# Fitting a minibinder to ribonuclease P protein component 2

An arginine projects from a strand at the binding site, placing a positive charge beside nonpolar side chains. It belongs to the target, ribonuclease P protein component 2 from TACK group archaea.

Target sequence: MWLREYVLWEGEQMIKREKRRYLALEVAGEQPVDERTLLDAVQASVRKLFGEYGASKTNLKLITYIPEKRQFVLRCSHTMLEKVRAAIASITEINGKPAAIHVVGVSGTLKALSKKT

Starting minibinder, 87 residues: SDEFWDMLEDFVDFMLDNADELSNEEIAEIFKRSFRDLVKELKKEKTEDYKEKLKFMLSIFRAFVKEYLGGKEDEFEEFFDKVIKEQ

That arginine is the target's Arg75. The binder's first helix runs past it and the target's Arg20, Tyr22 and Leu110, while its third helix meets the target strand carrying Ile63, Thr64 and Ile66. All structures and binding effects here come from computation, not measurement. Each variant is made from, and compared with, the baseline, meaning the best design so far.

## 1. What does M7Q/D37T do?

Prediction: The calculation favors this variant, which becomes the baseline. Neither new side chain holds a steady target contact. The binder's Asp37 only grazed target Trp2, and its Glu9 now loses a salt bridge to target Arg20, so the contacts do not explain the gain.

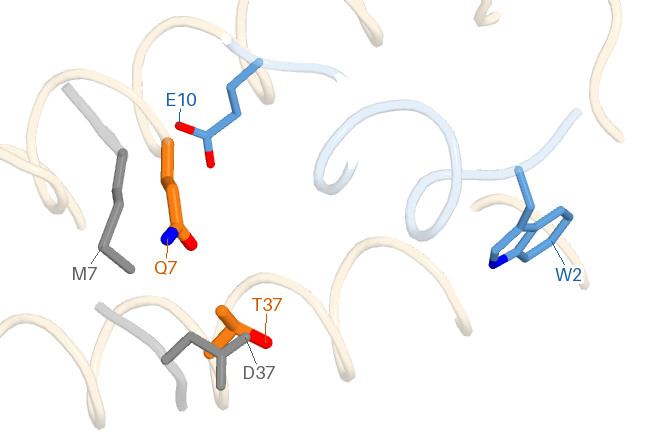
M7Q/D37T with target Trp2 and Glu10, showing old side chains in gray, new ones in orange and target residues in blue. Only one of the repeated predictions is pictured each time, with dashes for its possible hydrogen bonds; the text goes by what most predictions agree on, which may be fewer bonds.

## 2. How does S34E/F56L fare?

Prediction: Modelled binding is far weaker. Glu34 settles against target Leu3, and Leu56 still meets target Ile66, but the binder's Val12 leaves target Leu110 and its Phe64 leaves target Ile63. Looser nonpolar packing may be the cost.

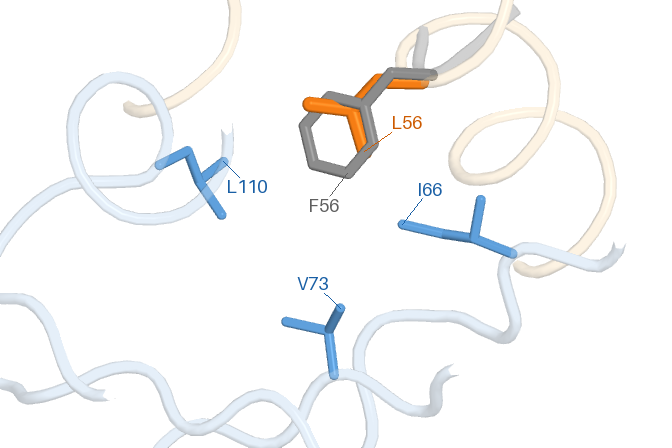
F56L with target Ile66, Val73 and Leu110.

## 3. What follows from F11Y/D13N/F64G?

Prediction: The calculation strongly disfavors it. Neutral Asn13 keeps a hydrogen bond to target Tyr22 but trades the salt bridge with target Arg75 for a hydrogen bond. Gly64 gives up packing on target Ile63, Tyr11 makes no lasting contact, and the binder shifts. Both lost charge and lost bulk could matter.

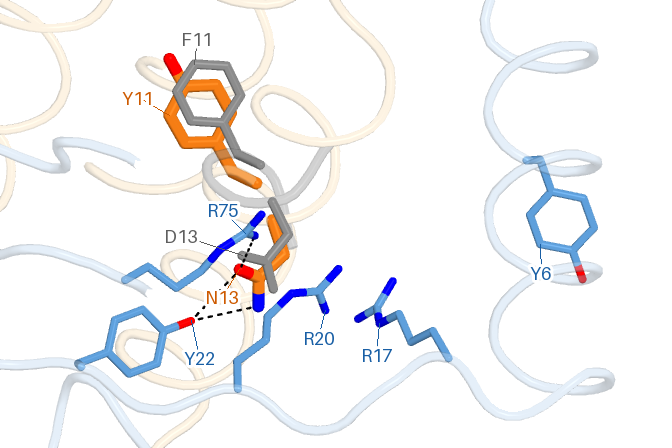
D13N/F11Y with target Tyr6, Arg20, Tyr22 and Arg75.

## 4. What about E3F/L16A/E67K?

Prediction: By the model, this variant is much less likely to bind. Leu16 rests against target Lys61, Ile63 and Arg75, which alanine scarcely reaches. The pose moves, Phe3 stays unengaged, and Lys67 pairs with target Glu35, apparently without compensating for the lost packing.

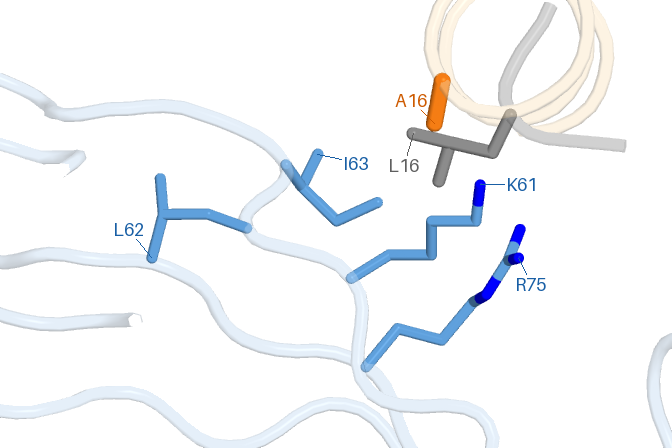
L16A with target Lys61, Ile63 and Arg75.

## 5. How does L8I/L16V/E29F compare?

Prediction: It is expected to impair binding. The shorter Val16 retains target Lys61 and Arg75 but misses Ile63, and position 8 loses its light touch on target Leu110. Phe29 gains target Trp2, seemingly too little to offset these losses.

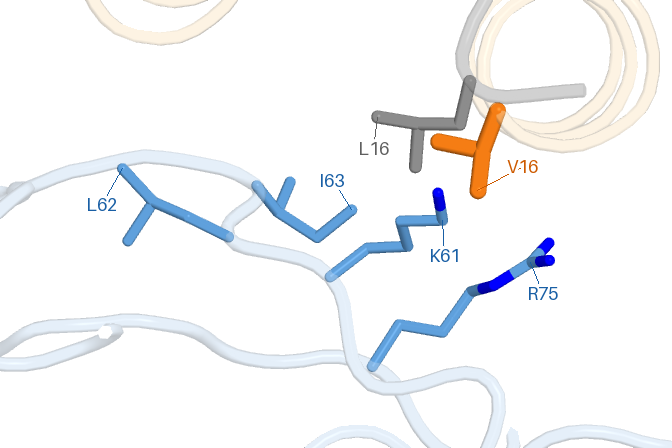
L16V with target Lys61, Ile63 and Arg75.

## 6. What happens with Q7R/L16Y/S59L?

Prediction: Computed binding is much weaker. Tyr16 reaches target Asn59 and leaves Ile63, while Arg7 brushes target Trp9. Leu59 keeps the backbone hydrogen bond to target Thr64 and adds packing, but lacks serine's bonding hydroxyl. The binder shifts, perhaps to accommodate the larger side chains.

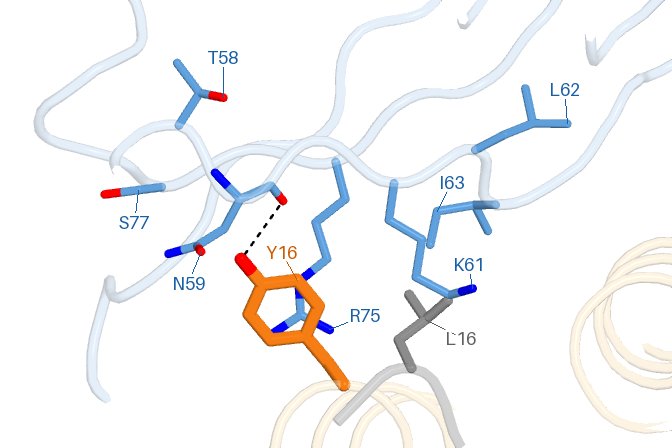
L16Y with target Asn59, Lys61, Ile63 and Arg75.

## 7. Where does D13G/F14L lead?

Prediction: The calculation disfavors the pair. Glycine cannot supply Asp13's salt bridge to target Arg75 or its hydrogen bond to target Tyr22, a plausible cause. However, position 14 also changes partners, from target Tyr6 to Leu3, Arg4 and Val7.

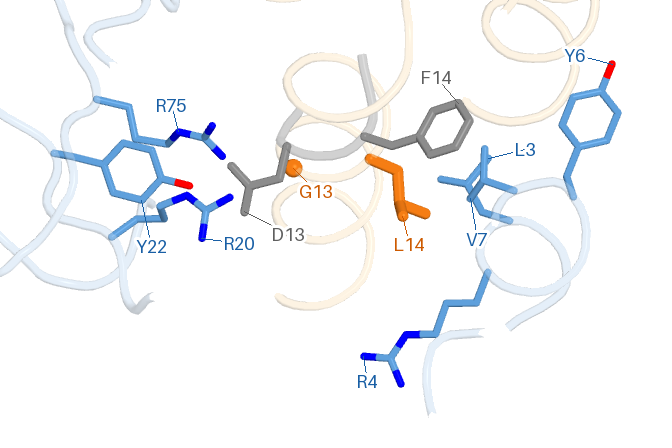
F14L/D13G with target Leu3, Tyr6, Val7, Tyr22 and Arg75.

## 8. What is the effect of F11R/F56M/E67K?

Prediction: These replacements are predicted to impair binding greatly. Arg11, unlike the unengaged phenylalanine, contacts target Tyr6, Trp9 and Glu10. Met56 keeps target Ile66, and Lys67 finds no partner. The pose moves, and the binder's Glu9 and Val12 lose their hold on target Leu110, suggesting that new contacts can come at the expense of existing ones.

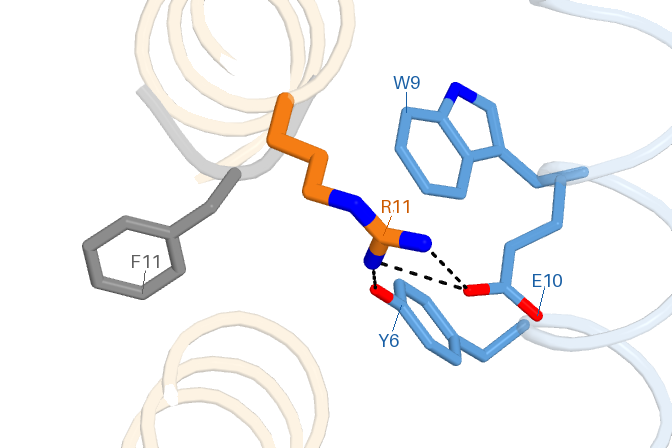
F11R with target Tyr6, Trp9 and Glu10.

## 9. How does S1Q/D10E fare?

Prediction: Modelled binding is essentially unchanged, and the baseline stays. Position 1 remains out of contact. The longer Glu10 reaches target Met1, Leu3 and the backbone of Arg4, added contacts that bring no evident benefit.

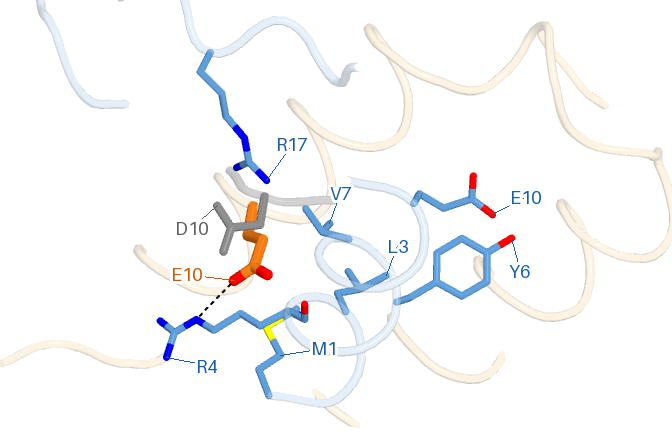
D10E with target Met1, Leu3 and Arg4.

## 10. What does W5Q/F11L do?

Prediction: The model finds binding far less likely and cannot place the variant reliably. In the baseline, Trp5 spreads its broad ring over target Leu110, Lys111 and Ser114, whereas Phe11 has no steady partner. Losing the tryptophan is therefore the likelier cause.

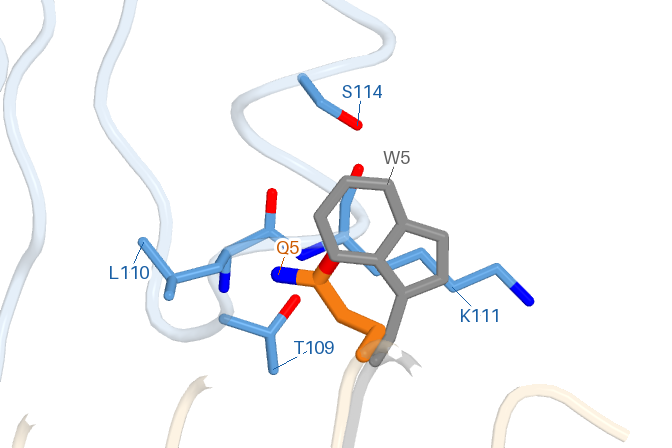
W5Q laid onto the baseline pose, with target Leu110, Lys111 and Ser114.

## 11. What comes of E9L/D13W/K55N?

Prediction: It is heavily disfavored by the calculation, with no dependable pose. The baseline's Glu9 hydrogen-bonds to the backbone of target Leu110, and its Asp13 engages target Tyr22 and Arg75. Removing both carboxylates probably matters more than replacing Lys55, which only skims target Glu68.

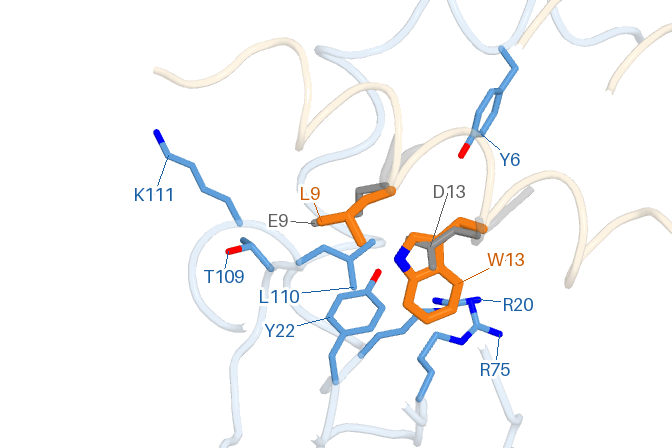
D13W/E9L laid onto the baseline pose, with target Tyr22, Arg75 and Leu110.

## 12. How does E9Y/L16V/F64Y compare?

Prediction: Expected binding is far weaker. The placement is too uncertain to read new contacts. The replacements remove Glu9's carboxylate beside target Leu110 and alter Leu16 and Phe64, both partners of target Ile63, so any could contribute.

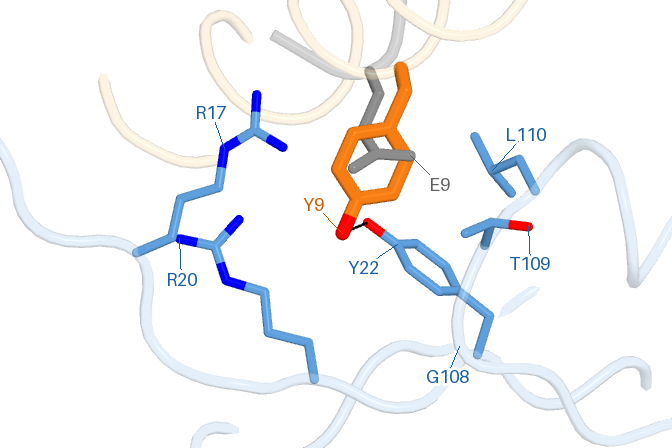
E9Y with target Tyr22, Thr109 and Leu110.

## 13. What happens with R33E/T37P/A63T?

Prediction: This variant is predicted to improve binding and becomes the baseline. Where Ala63 meets only target Thr64, the binder's Thr63 also packs against target Leu62 and Ile63 and hydrogen-bonds to Thr64. Position 33 still just grazes target Trp2, and Pro37 makes no steady contact. The small, hydroxyl-bearing threonine is the most plausible contributor, though it is not tested alone.

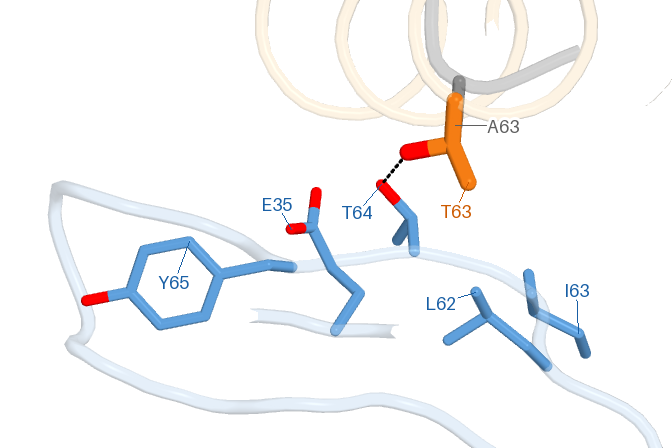
A63T with target Leu62, Ile63 and Thr64.

## 14. What about W5A/L8V/F56R?

Prediction: The calculation disfavors it sharply and yields no trustworthy pose. Alanine lacks the ring that Trp5 lays on target Leu110, a residue Leu8 only brushes. Arg56 puts a charge where phenylalanine meets target Ile66. Losing either aromatic could be responsible.

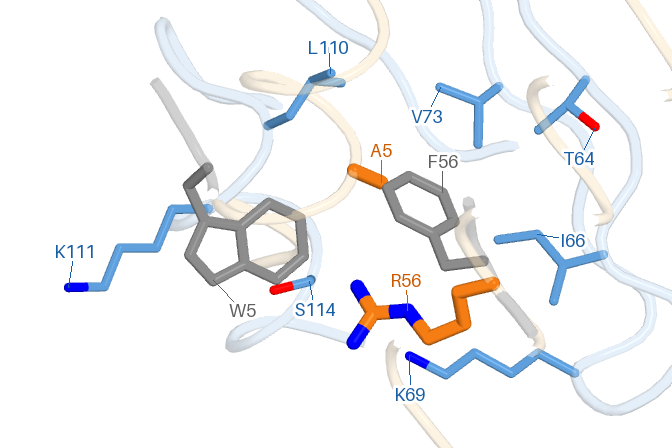
W5A/F56R laid onto the baseline pose, with target Ile66, Leu110, Lys111 and Ser114.

## 15. Where does E33F/S59D lead?

Prediction: Binding is less likely, by the model. Asp59 keeps the backbone hydrogen bond to target Thr64 but loses serine's side-chain bond, and it sits near target Glu68, where like charges may repel. Phe33 has no steady partner.

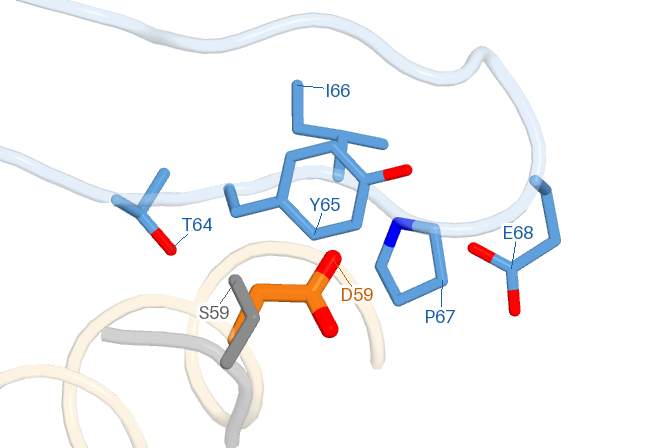
S59D with target Thr64 and Glu68.

## 16. What follows from E3H/E9R/D17F?

Prediction: Computed binding is much weaker, and no reliable placement emerges. Phe17 cannot form Asp17's salt bridges to target Arg20 and Arg75, while Arg9 reverses the charge beside the backbone of target Leu110. Both seem likelier causes than replacing the unengaged Glu3.

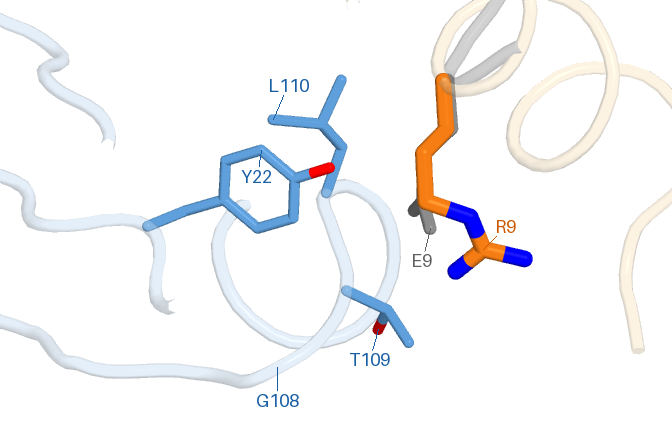
E9R laid onto the baseline pose, with target Tyr22, Thr109 and Leu110.

## 17. What is the effect of E3Q/E67K?

Prediction: The pair is disfavored by the calculation. In this baseline, Glu67 forms a salt bridge with target Arg36 and leans on target Leu62. Lysine does neither, which may explain the decline, since Gln3 merely skims target Arg4.

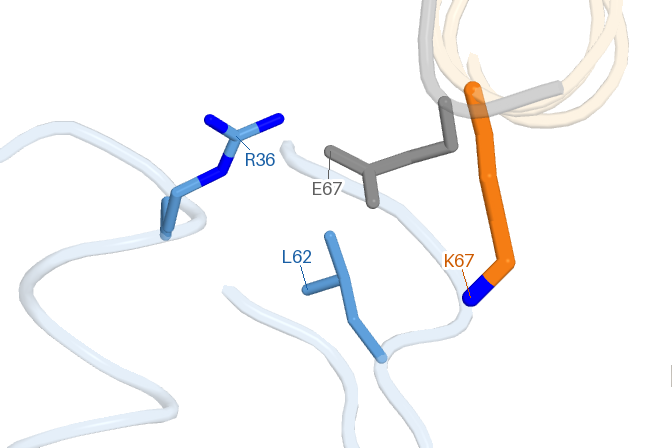
E67K with target Arg36 and Leu62.

## What this target wants from a binder

The best design is variant 13, which carries M7Q/R33E/D37P/A63T relative to the start and has far stronger predicted binding.

Final sequence: SDEFWDQLEDFVDFMLDNADELSNEEIAEIFKESFRPLVKELKKEKTEDYKEKLKFMLSIFRTFVKEYLGGKEDEFEEFFDKVIKEQ

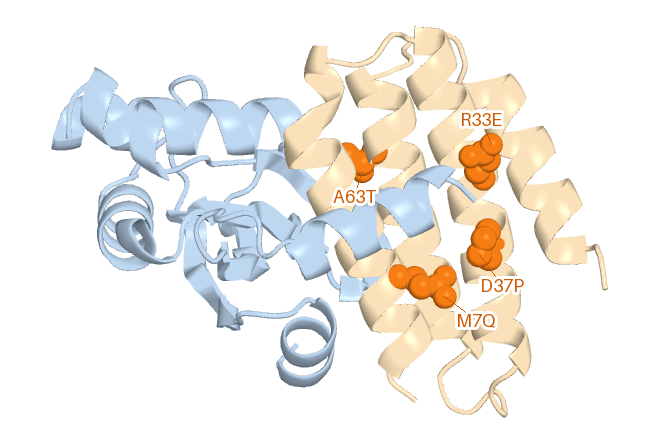
The final complex, with the target pale blue, the binder pale orange and side chains that differ from the start as orange spheres.

Because the replacements come in groups, preferences at single positions are inferences. On the binder's first helix, the predictions favor acidic side chains: Asp13 and Asp17 facing target Arg20 and Arg75, and Glu9 at the backbone of target Leu110. They also favor a broad aromatic at position 5 over target Leu110, and leucine at 16, which packs against target Ile63 where alanine, valine and tyrosine do not.

On the third helix, they favor small hydroxyl-bearing residues, Ser59 and Thr63, that hydrogen-bond to target Thr64. Around these, the binder's Phe56 and Phe64 cover target Ile66 and Ile63, and its Glu67 pairs with target Arg36.

The predictions argue against removing those acids or aromatics, resizing Leu16, or placing an acid at 59 or a lysine at 67. They favor new contacts that leave this central arrangement intact.